Biochemist: The target is a four helix bundle protein from Bacteria candidate phyla: MQNRQIKNLQMSRHPIHLRSYKFTLSVVELAKSIRVDTINRSLVSQMIRSGTSVSANLQEADAGISRKDFINKITISLKEARETIYWLTLLKDSNYIALDRWQAIVSEGDEIARILAQIKINSQRQAVK

The starting antibody Fv, numbered sequentially along each chain, is: VH: QVQLLESGAVLARPGTSVKISCKASGFSITNFAMHWVKQRPGQGLEWIGGNKLSLGTTMYDPKFQGRVTITADTSTSTVFMELSSLRSEDTAVYYCAREMGASLDYWGQGTLVTVSS VL: DIQMTQSPSSLSASVGDRVTITCKASQDISGFLSWYQQKPEKAPKSLIYYADNLRDGVPSRFSGSGSGTDYTLTISSLQPEDFATYYCLQALNYPATFGGGTKVEIK

Modelled complex:
């Protein structure tokens, strides 16, 4: 009875929440290290937007009022994670990001994307209708 | 510049073992999963297994479980696949490949293993 | 295990034709689907990742689409250099699994 309520509250503290927030922080820290110029301005902006959206949409999923809303927010978070990897890689290939910085962030981004996809699929399975 | 360079062709007898190497350059084998893929003559692609050192994970297709061992040496940036108890159906080209974004973006040139009596 | 059913197993087409290859997964793979081209005696090349993202250096006549369980590779105007075998791969869940392949023959 009480243990079930505690476990339900702890779902909003699922490791993916902390992990995605830390990922967002690493994207922001990387962005601070980039000298912005007229060529890379929009690319850096896109990286920040998509990177911060991963954690933000995951937080909105917890606040959702329905399973459908939850699945939608997880799907958006997943899309943003994949998009962040794209921008990170484009910036690395354009020599704006060092290889070692890129490798670590993209490795974590790939793991987050896989976890979000698994959460989405599991939630769809529970959405019997 | 990412490159995967595999060891040379092998002629082996049934019942023996082979160990294939895959030397990586241009990236860290610690951060990216490295995979092995089999292709028999005239046949399709078949996933064998892979490892991701940063997660401490190694995964195998059940068809190869118990006969295949995937290892790595970070000091030489080299991944290895050892296949034991060789049989004729193990005659194939073996590729190593890097995973990024749930896809195999860079491939080695392939290692032909021929198992003959 | 996720089964990947790729069709057709082979096809013949003329230069300039639109070619469509499909892969169907036995369960939802959320776009964790990639496409590869393999020419005889050579290693596969990555064409498309995450279902619809074109790899750098791949001609724009190649495109990918699909979601859930159903995915498609399209070559909008077949060229002589597109003679090859094409494979899909799901790598959401292990074991990762390839489709059976599609051999494209050009007249």
């Amino acid at each position: 009875m009480q243990n079930r309520q505690i476990k339900n509250l702890q779902m909003s503290r699922h490791p993916i929440h902390l992990r995605s927030y830390k990922f967002t922080l690493s994207v922001v820290e990387l962005a601070k290290s980039i000298r912005v110029d007229t060529i890379n301005r929009s690319l850096v902006s896109q990286m920040i937007r998509s990177g911060t959206s991963v954690s933000a949409n995951l937080q909105e999923a917890d606040a959702g009022i329905s399973r459908k809303d939850f699945i939608n927010k997880i799907t958006i978070s997943l899309k943003e994670a994949r998009e962040t990897i794209y921008w990170l890689t484009l910036l690395k290939d354009s020599n704006y990001i060092a290889l070692d910085r890129w490798q670590a962030i993209v490795s974590e981004g790939d793991e987050i994307a896989r976890i979000l996809a698994q959460i989405k699929i599991n939630s769809q399975r529970q959405a019997v209708k | 510049q990412v490159q995967l360079l595999e060891s040379g062709a092998v002629l082996a007898r049934p019942g023996t073992s082979v160990k294939i190497s895959c030397k990586a350059s241009g990236f860290s084998i610690t951060n990216f999963a490295m995979h092995w893929v089999k292709q028999r003559p005239g046949q399709g692609l078949e996933w064998i297994g892979g490892n991701k050192l940063s997660l401490g994970t190694t995964m195998y297709d059940p068809k190869f479980q118990g006969r295949v061992t995937i290892t790595a040496d970070t000091s030489t940036s080299t991944v290895f696949m050892e296949l034991s108890s060789l049989r004729s159906e193990d005659t194939a080209v073996y590729y190593c490949a890097r995973e990024m974004g749930a896809s195999l973006d860079y491939w080695g040139q392939g290692t032909l293993v021929t198992v003959s009596s | 295990d996720i089964q990947m059913t790729q069709s057709p197993s082979s096809l013949s087409a003329s230069v300039g034709d639109r070619v469509t290859i499909t892969c169907k997964a036995s369960q939802d793979i959320s776009g964790f689907l990639s496409w590869y081209q393999q020419k005889p005696e050579k290693a596969p090349k990555s064409l498309i990742y995450y279902a619809d993202n074109l790899r750098d250096g791949v001609p724009s006549r190649f495109s990918g689409s699909g979601s859930g369980t159903d995915y498609t590779l399209t070559i909008s105007s077949l060229q002589p250099e597109d003679f090859a075998t094409y494979y899909c791969l799901q790598a959401l869940n292990y074991p990762a699994t390839f489709g059976g392949g599609t051999k494209v023959e050009i007249k």

Structural biologist: Every structure here, and every gain, loss or lack of change, is a computational estimate rather than a measurement.

Biochemist: What does light D28V/L92F, in CDR-L1 and CDR-L3, do?

Structural biologist: Predicted binding is far weaker than for the starting design. Originally, light Asp28 rests against target Ile121, and the light Leu92 backbone hydrogen-bonds to target Arg114. The mutant cannot be placed reliably, so its contacts are unknown and neither mutation can be singled out.

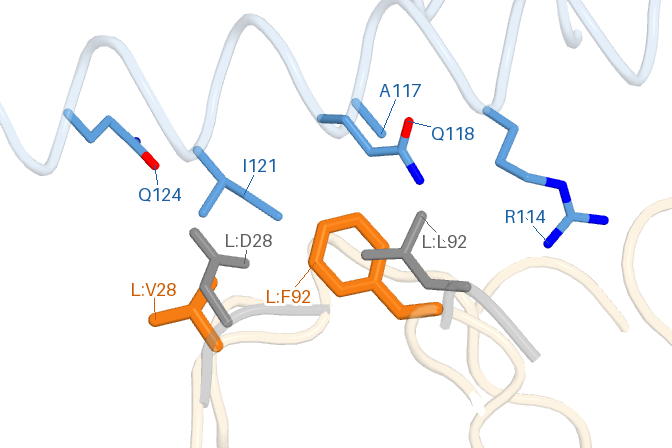
Light D28V/L92F is overlaid on the earlier pose near target Arg114 and Ile121, with old side chains gray, new ones orange and target residues blue. Here and below, any dashes link polar atoms that lie close in one sampled model; only those that persist from model to model count as bonds in the text.

Biochemist: And heavy M100H, in CDR-H3?

Structural biologist: Predicted affinity decreases sharply. Heavy Met100 lies against target Thr89, Trp102 and Val106, a largely nonpolar patch. Histidine yields no trustworthy pose; its polar ring may suit that surface poorly.

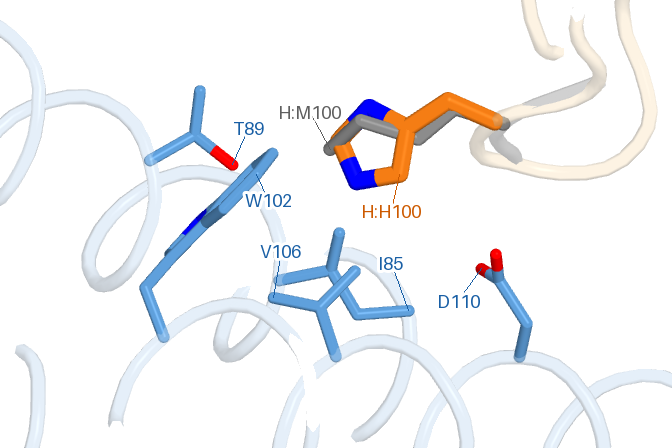
Heavy M100H is superimposed on the earlier pose beside target Thr89, Trp102 and Val106.

Biochemist: How about heavy F32N/R98M, in CDR-H1 and CDR-H3?

Structural biologist: It underperforms badly in silico. Heavy Phe32 originally touches target Trp102 and Gln103, while heavy Arg98 has no consistent target partner. Losing the aromatic ring or disturbing the base of CDR-H3 could be responsible, but the mutant's placement is too uncertain to tell.

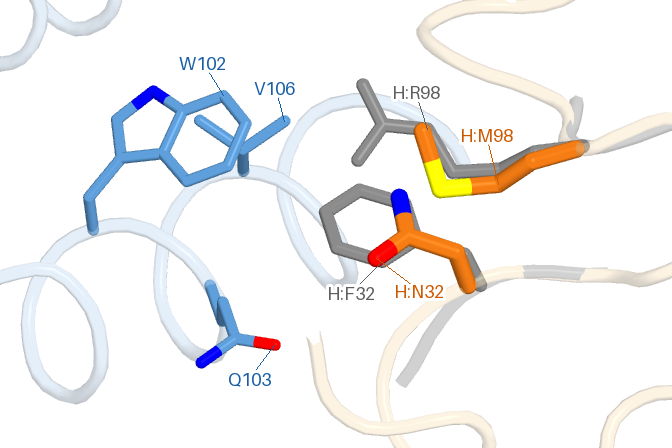
Heavy F32N/R98M is overlaid on the earlier pose near target Trp102, Gln103 and Val106.

Biochemist: What happens with light S30I, in CDR-L1?

Structural biologist: Predicted affinity is essentially unchanged, so the starting design remains the current lead. Isoleucine keeps serine's backbone hydrogen bond to target Arg82 and adds contact with target Ala117 and Ile121. However, light Phe32 loses touch with target Ala113, which may offset the gain.

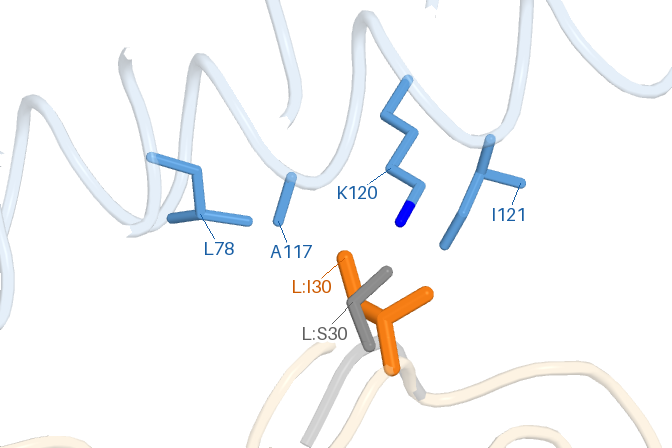
Light S30I is shown with target Leu78, Ala117, Lys120 and Ile121.

Biochemist: And heavy M100L together with light D28T?

Structural biologist: That mutant is predicted to bind more weakly. Heavy Leu100 still meets target Trp102 and Val106 but no longer Thr89, while light Thr28 preserves the contact with target Ile121. Leucine's shorter reach is a plausible cause, though the mutations are not separated.

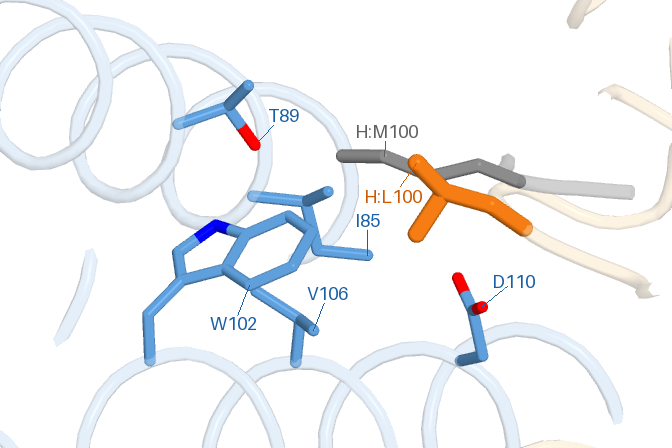
Heavy M100L appears beside target Thr89, Trp102 and Val106.

Biochemist: What about light G31D, in CDR-L1?

Structural biologist: It performs about the same in silico and is not kept. Glycine only grazes target Arg82, whereas aspartate forms a salt bridge with it. The cost of stripping water from those charges may cancel their attraction.

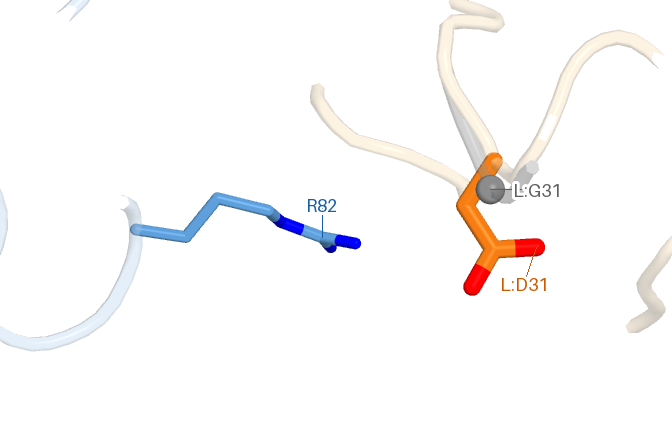
Light G31D is shown with target Arg82.

Biochemist: How does heavy F27Y in CDR-H1 fare with light Y50D in CDR-L2?

Structural biologist: Predicted binding is much weaker. In the current lead, heavy Phe27 just brushes target Gln103, and light Tyr50 leans on target Arg82. Aspartate might seem a natural partner for arginine, but no dependable pose emerges. Losing the tyrosine's broad surface may matter, although the heavy mutation could contribute.

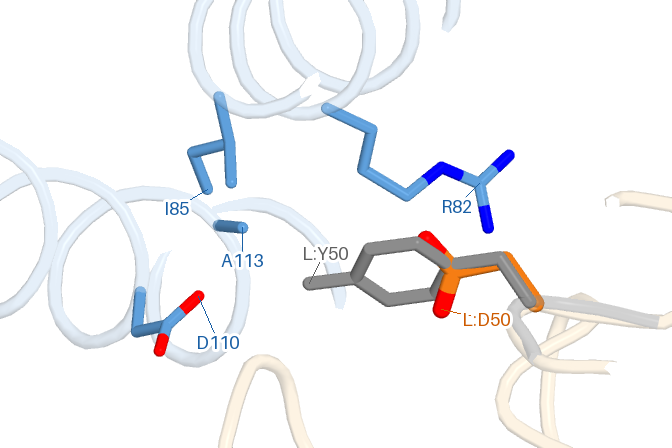
Light Y50D is overlaid on the earlier pose near target Arg82, Ile85 and Asp110.

Biochemist: And light F32L, in CDR-L1?

Structural biologist: Predicted affinity decreases steeply. Light Phe32 spans target Leu78, Ala113, Arg114 and Ala117, and with leucine the complex cannot be modelled with confidence. This lone mutation suggests that hydrophobicity is insufficient here without the ring's size and flat shape.

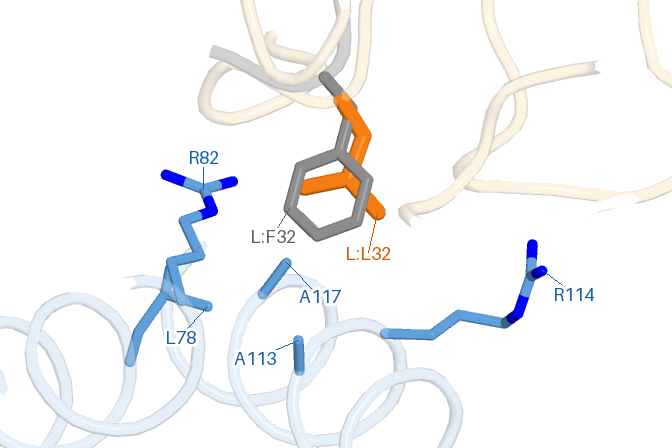
Light F32L appears among target Leu78, Ala113, Arg114 and Ala117.

Biochemist: What does heavy G101R/A102S do in CDR-H3?

Structural biologist: It outperforms the starting design in silico and becomes the current lead. Before, the heavy Gly101 backbone hydrogen-bonds to target Asp110, and heavy Ala102 has no stable contact. Now heavy Arg101 lies along target Ile85, Trp102 and Val106 and hydrogen-bonds to Thr89, as suits a long side chain with a polar tip. Heavy Ser102 takes over the backbone bond to target Asp110 and adds hydrogen bonds to Asp110 and Arg114.

Elsewhere, light Tyr50 trades its contact with target Arg82 for a hydrogen bond to Asp110, and CDR-H1 loses some contact with target Trp102 and Gln103. Either mutation, or both, could supply the gain.

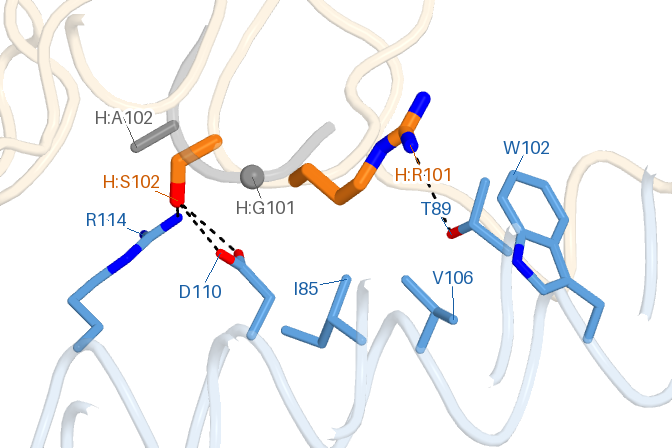
Heavy G101R/A102S is shown with target Ile85, Thr89, Trp102, Val106, Asp110 and Arg114.

Biochemist: How about light Q27R/F32V, both in CDR-L1?

Structural biologist: It underperforms the current lead in silico. Light Gln27 sits at the edge of target Arg125, so arginine there brings positive charges together. Light Val32 keeps none of phenylalanine's contacts with target Leu78, Arg82, Ala113, Arg114 and Ala117. Repulsion and lost packing probably outweigh gains such as a salt bridge from heavy Lys52 to target Glu108.

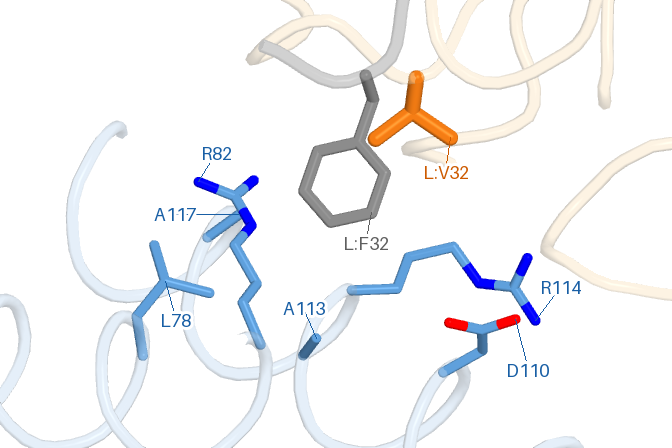
Light F32V appears with target Leu78, Arg82, Ala113, Arg114 and Ala117.

Biochemist: And heavy M100R?

Structural biologist: It is predicted to bind far more weakly. Methionine's packing against target Trp102 and Val106 gives way to a positive charge near target Arg114. The antibody shifts, and heavy Arg101 loses contact with target Ile85 and Val106. As with histidine, the likely lesson is that this position needs a nonpolar side chain.

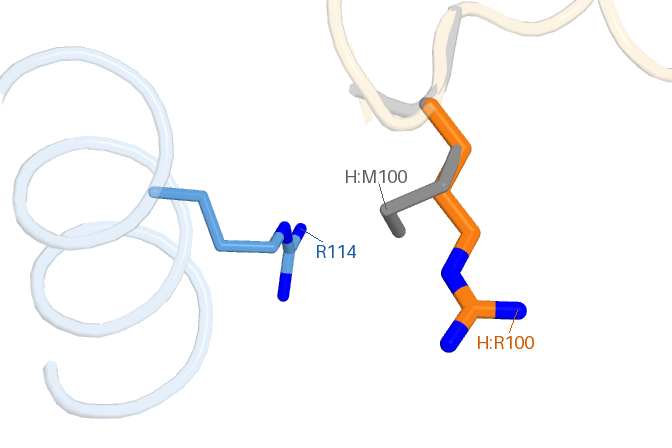
Heavy M100R is shown near target Arg114, with the earlier binder overlaid on the new pose.

Biochemist: And heavy M100F?

Structural biologist: Predicted affinity increases, making this the current lead. Phenylalanine retains methionine's contacts with target Trp102 and Val106 and also reaches Gln103. A large, nonpolar ring seems to fit this patch well enough to absorb losses elsewhere, including heavy Arg101's contact with target Ile85 and light Ser30's hydrogen bond to target Lys120.

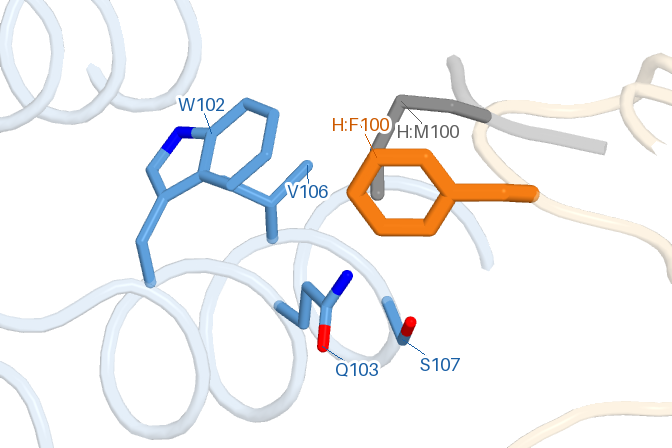
Heavy M100F appears beside target Trp102, Gln103, Val106 and Ser107.

Biochemist: What about heavy T57K in CDR-H2 with light N93F in CDR-L3?

Structural biologist: Predicted binding is stronger, and both mutations join the current lead. Light Asn93 hydrogen-bonds to target Gln118, whereas phenylalanine settles against both Gln118 and Ile121. Neighbouring light Leu92 also gains contact with target Ala117. Heavy position 57 has no persistent target contact with either side chain, so the new ring is the likelier cause, but no mutant isolates it.

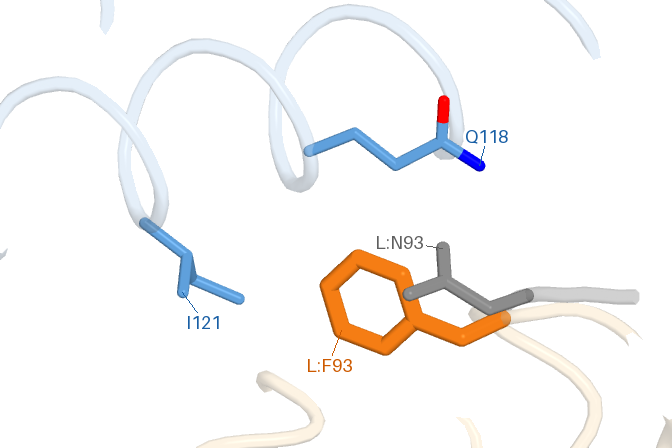
Light N93F is shown with target Gln118 and Ile121.

Biochemist: How does light D28W fare?

Structural biologist: It underperforms by a wide margin in silico. Aspartate's contact with target Ile121 disappears, and tryptophan only skims target Gln118, Asn122 and Arg125. Hydrogen bonds from light Gln27 to target Arg125 and from the light Ser30 side chain to target Arg82 also vanish, suggesting that the bulky ring unsettles CDR-L1.

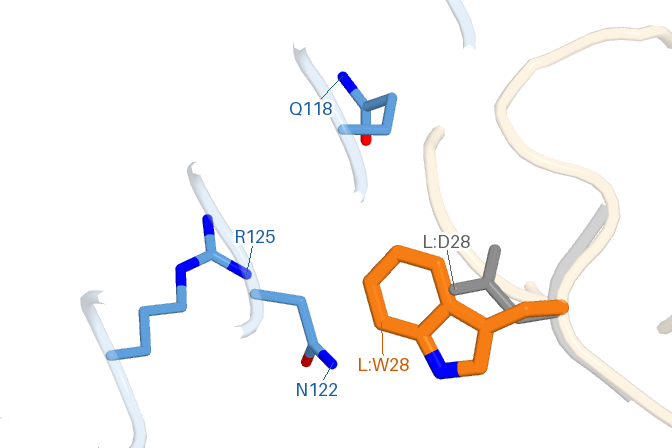
Light D28W is shown near target Gln118, Asn122 and Arg125, with the earlier binder overlaid on the new pose.

Biochemist: Which design comes out best overall?

Structural biologist: The one carrying heavy T57K/M100F/G101R/A102S and light N93F. It is predicted to bind far more tightly than the start, with a confidently modelled interface. Its sequence is: VH: QVQLLESGAVLARPGTSVKISCKASGFSITNFAMHWVKQRPGQGLEWIGGNKLSLGKTMYDPKFQGRVTITADTSTSTVFMELSSLRSEDTAVYYCAREFRSSLDYWGQGTLVTVSS VL: DIQMTQSPSSLSASVGDRVTITCKASQDISGFLSWYQQKPEKAPKSLIYYADNLRDGVPSRFSGSGSGTDYTLTISSLQPEDFATYYCLQALFYPATFGGGTKVEIK

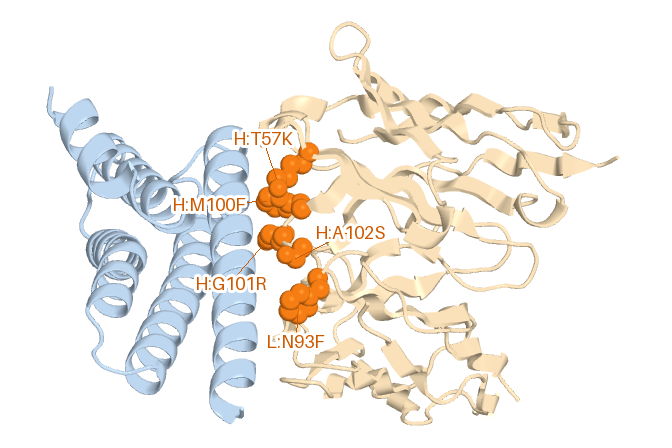
The whole final complex shows the target in pale blue and the binder in pale orange, with side chains that differ from the start as orange spheres.

Biochemist: So what does this target want from a binder?

Structural biologist: In CDR-H3, the predictions favor phenylalanine at heavy 100 against target Trp102 and Val106. They also favor a pair: the long heavy Arg101 over the same patch, and the small, polar heavy Ser102 bonding to target Asp110 and Arg114. Salt bridges from heavy Lys52 to target Glu111 and heavy Glu99 to target Arg114 persist, though no mutant probes them.

On the light chain, they favor aromatic rings at 32, over target Ala113, Arg114 and Ala117, and probably at 93, over target Gln118 and Ile121. Heavy Phe32 and light Tyr50 seem worth keeping, on evidence from paired mutations only.

They argue against polar or charged residues at heavy 100, smaller aliphatic ones at light 32, tryptophan at light 28 and possibly positive charge near target Arg125. Extra contacts at light 30 or 31 bring no clear predicted benefit.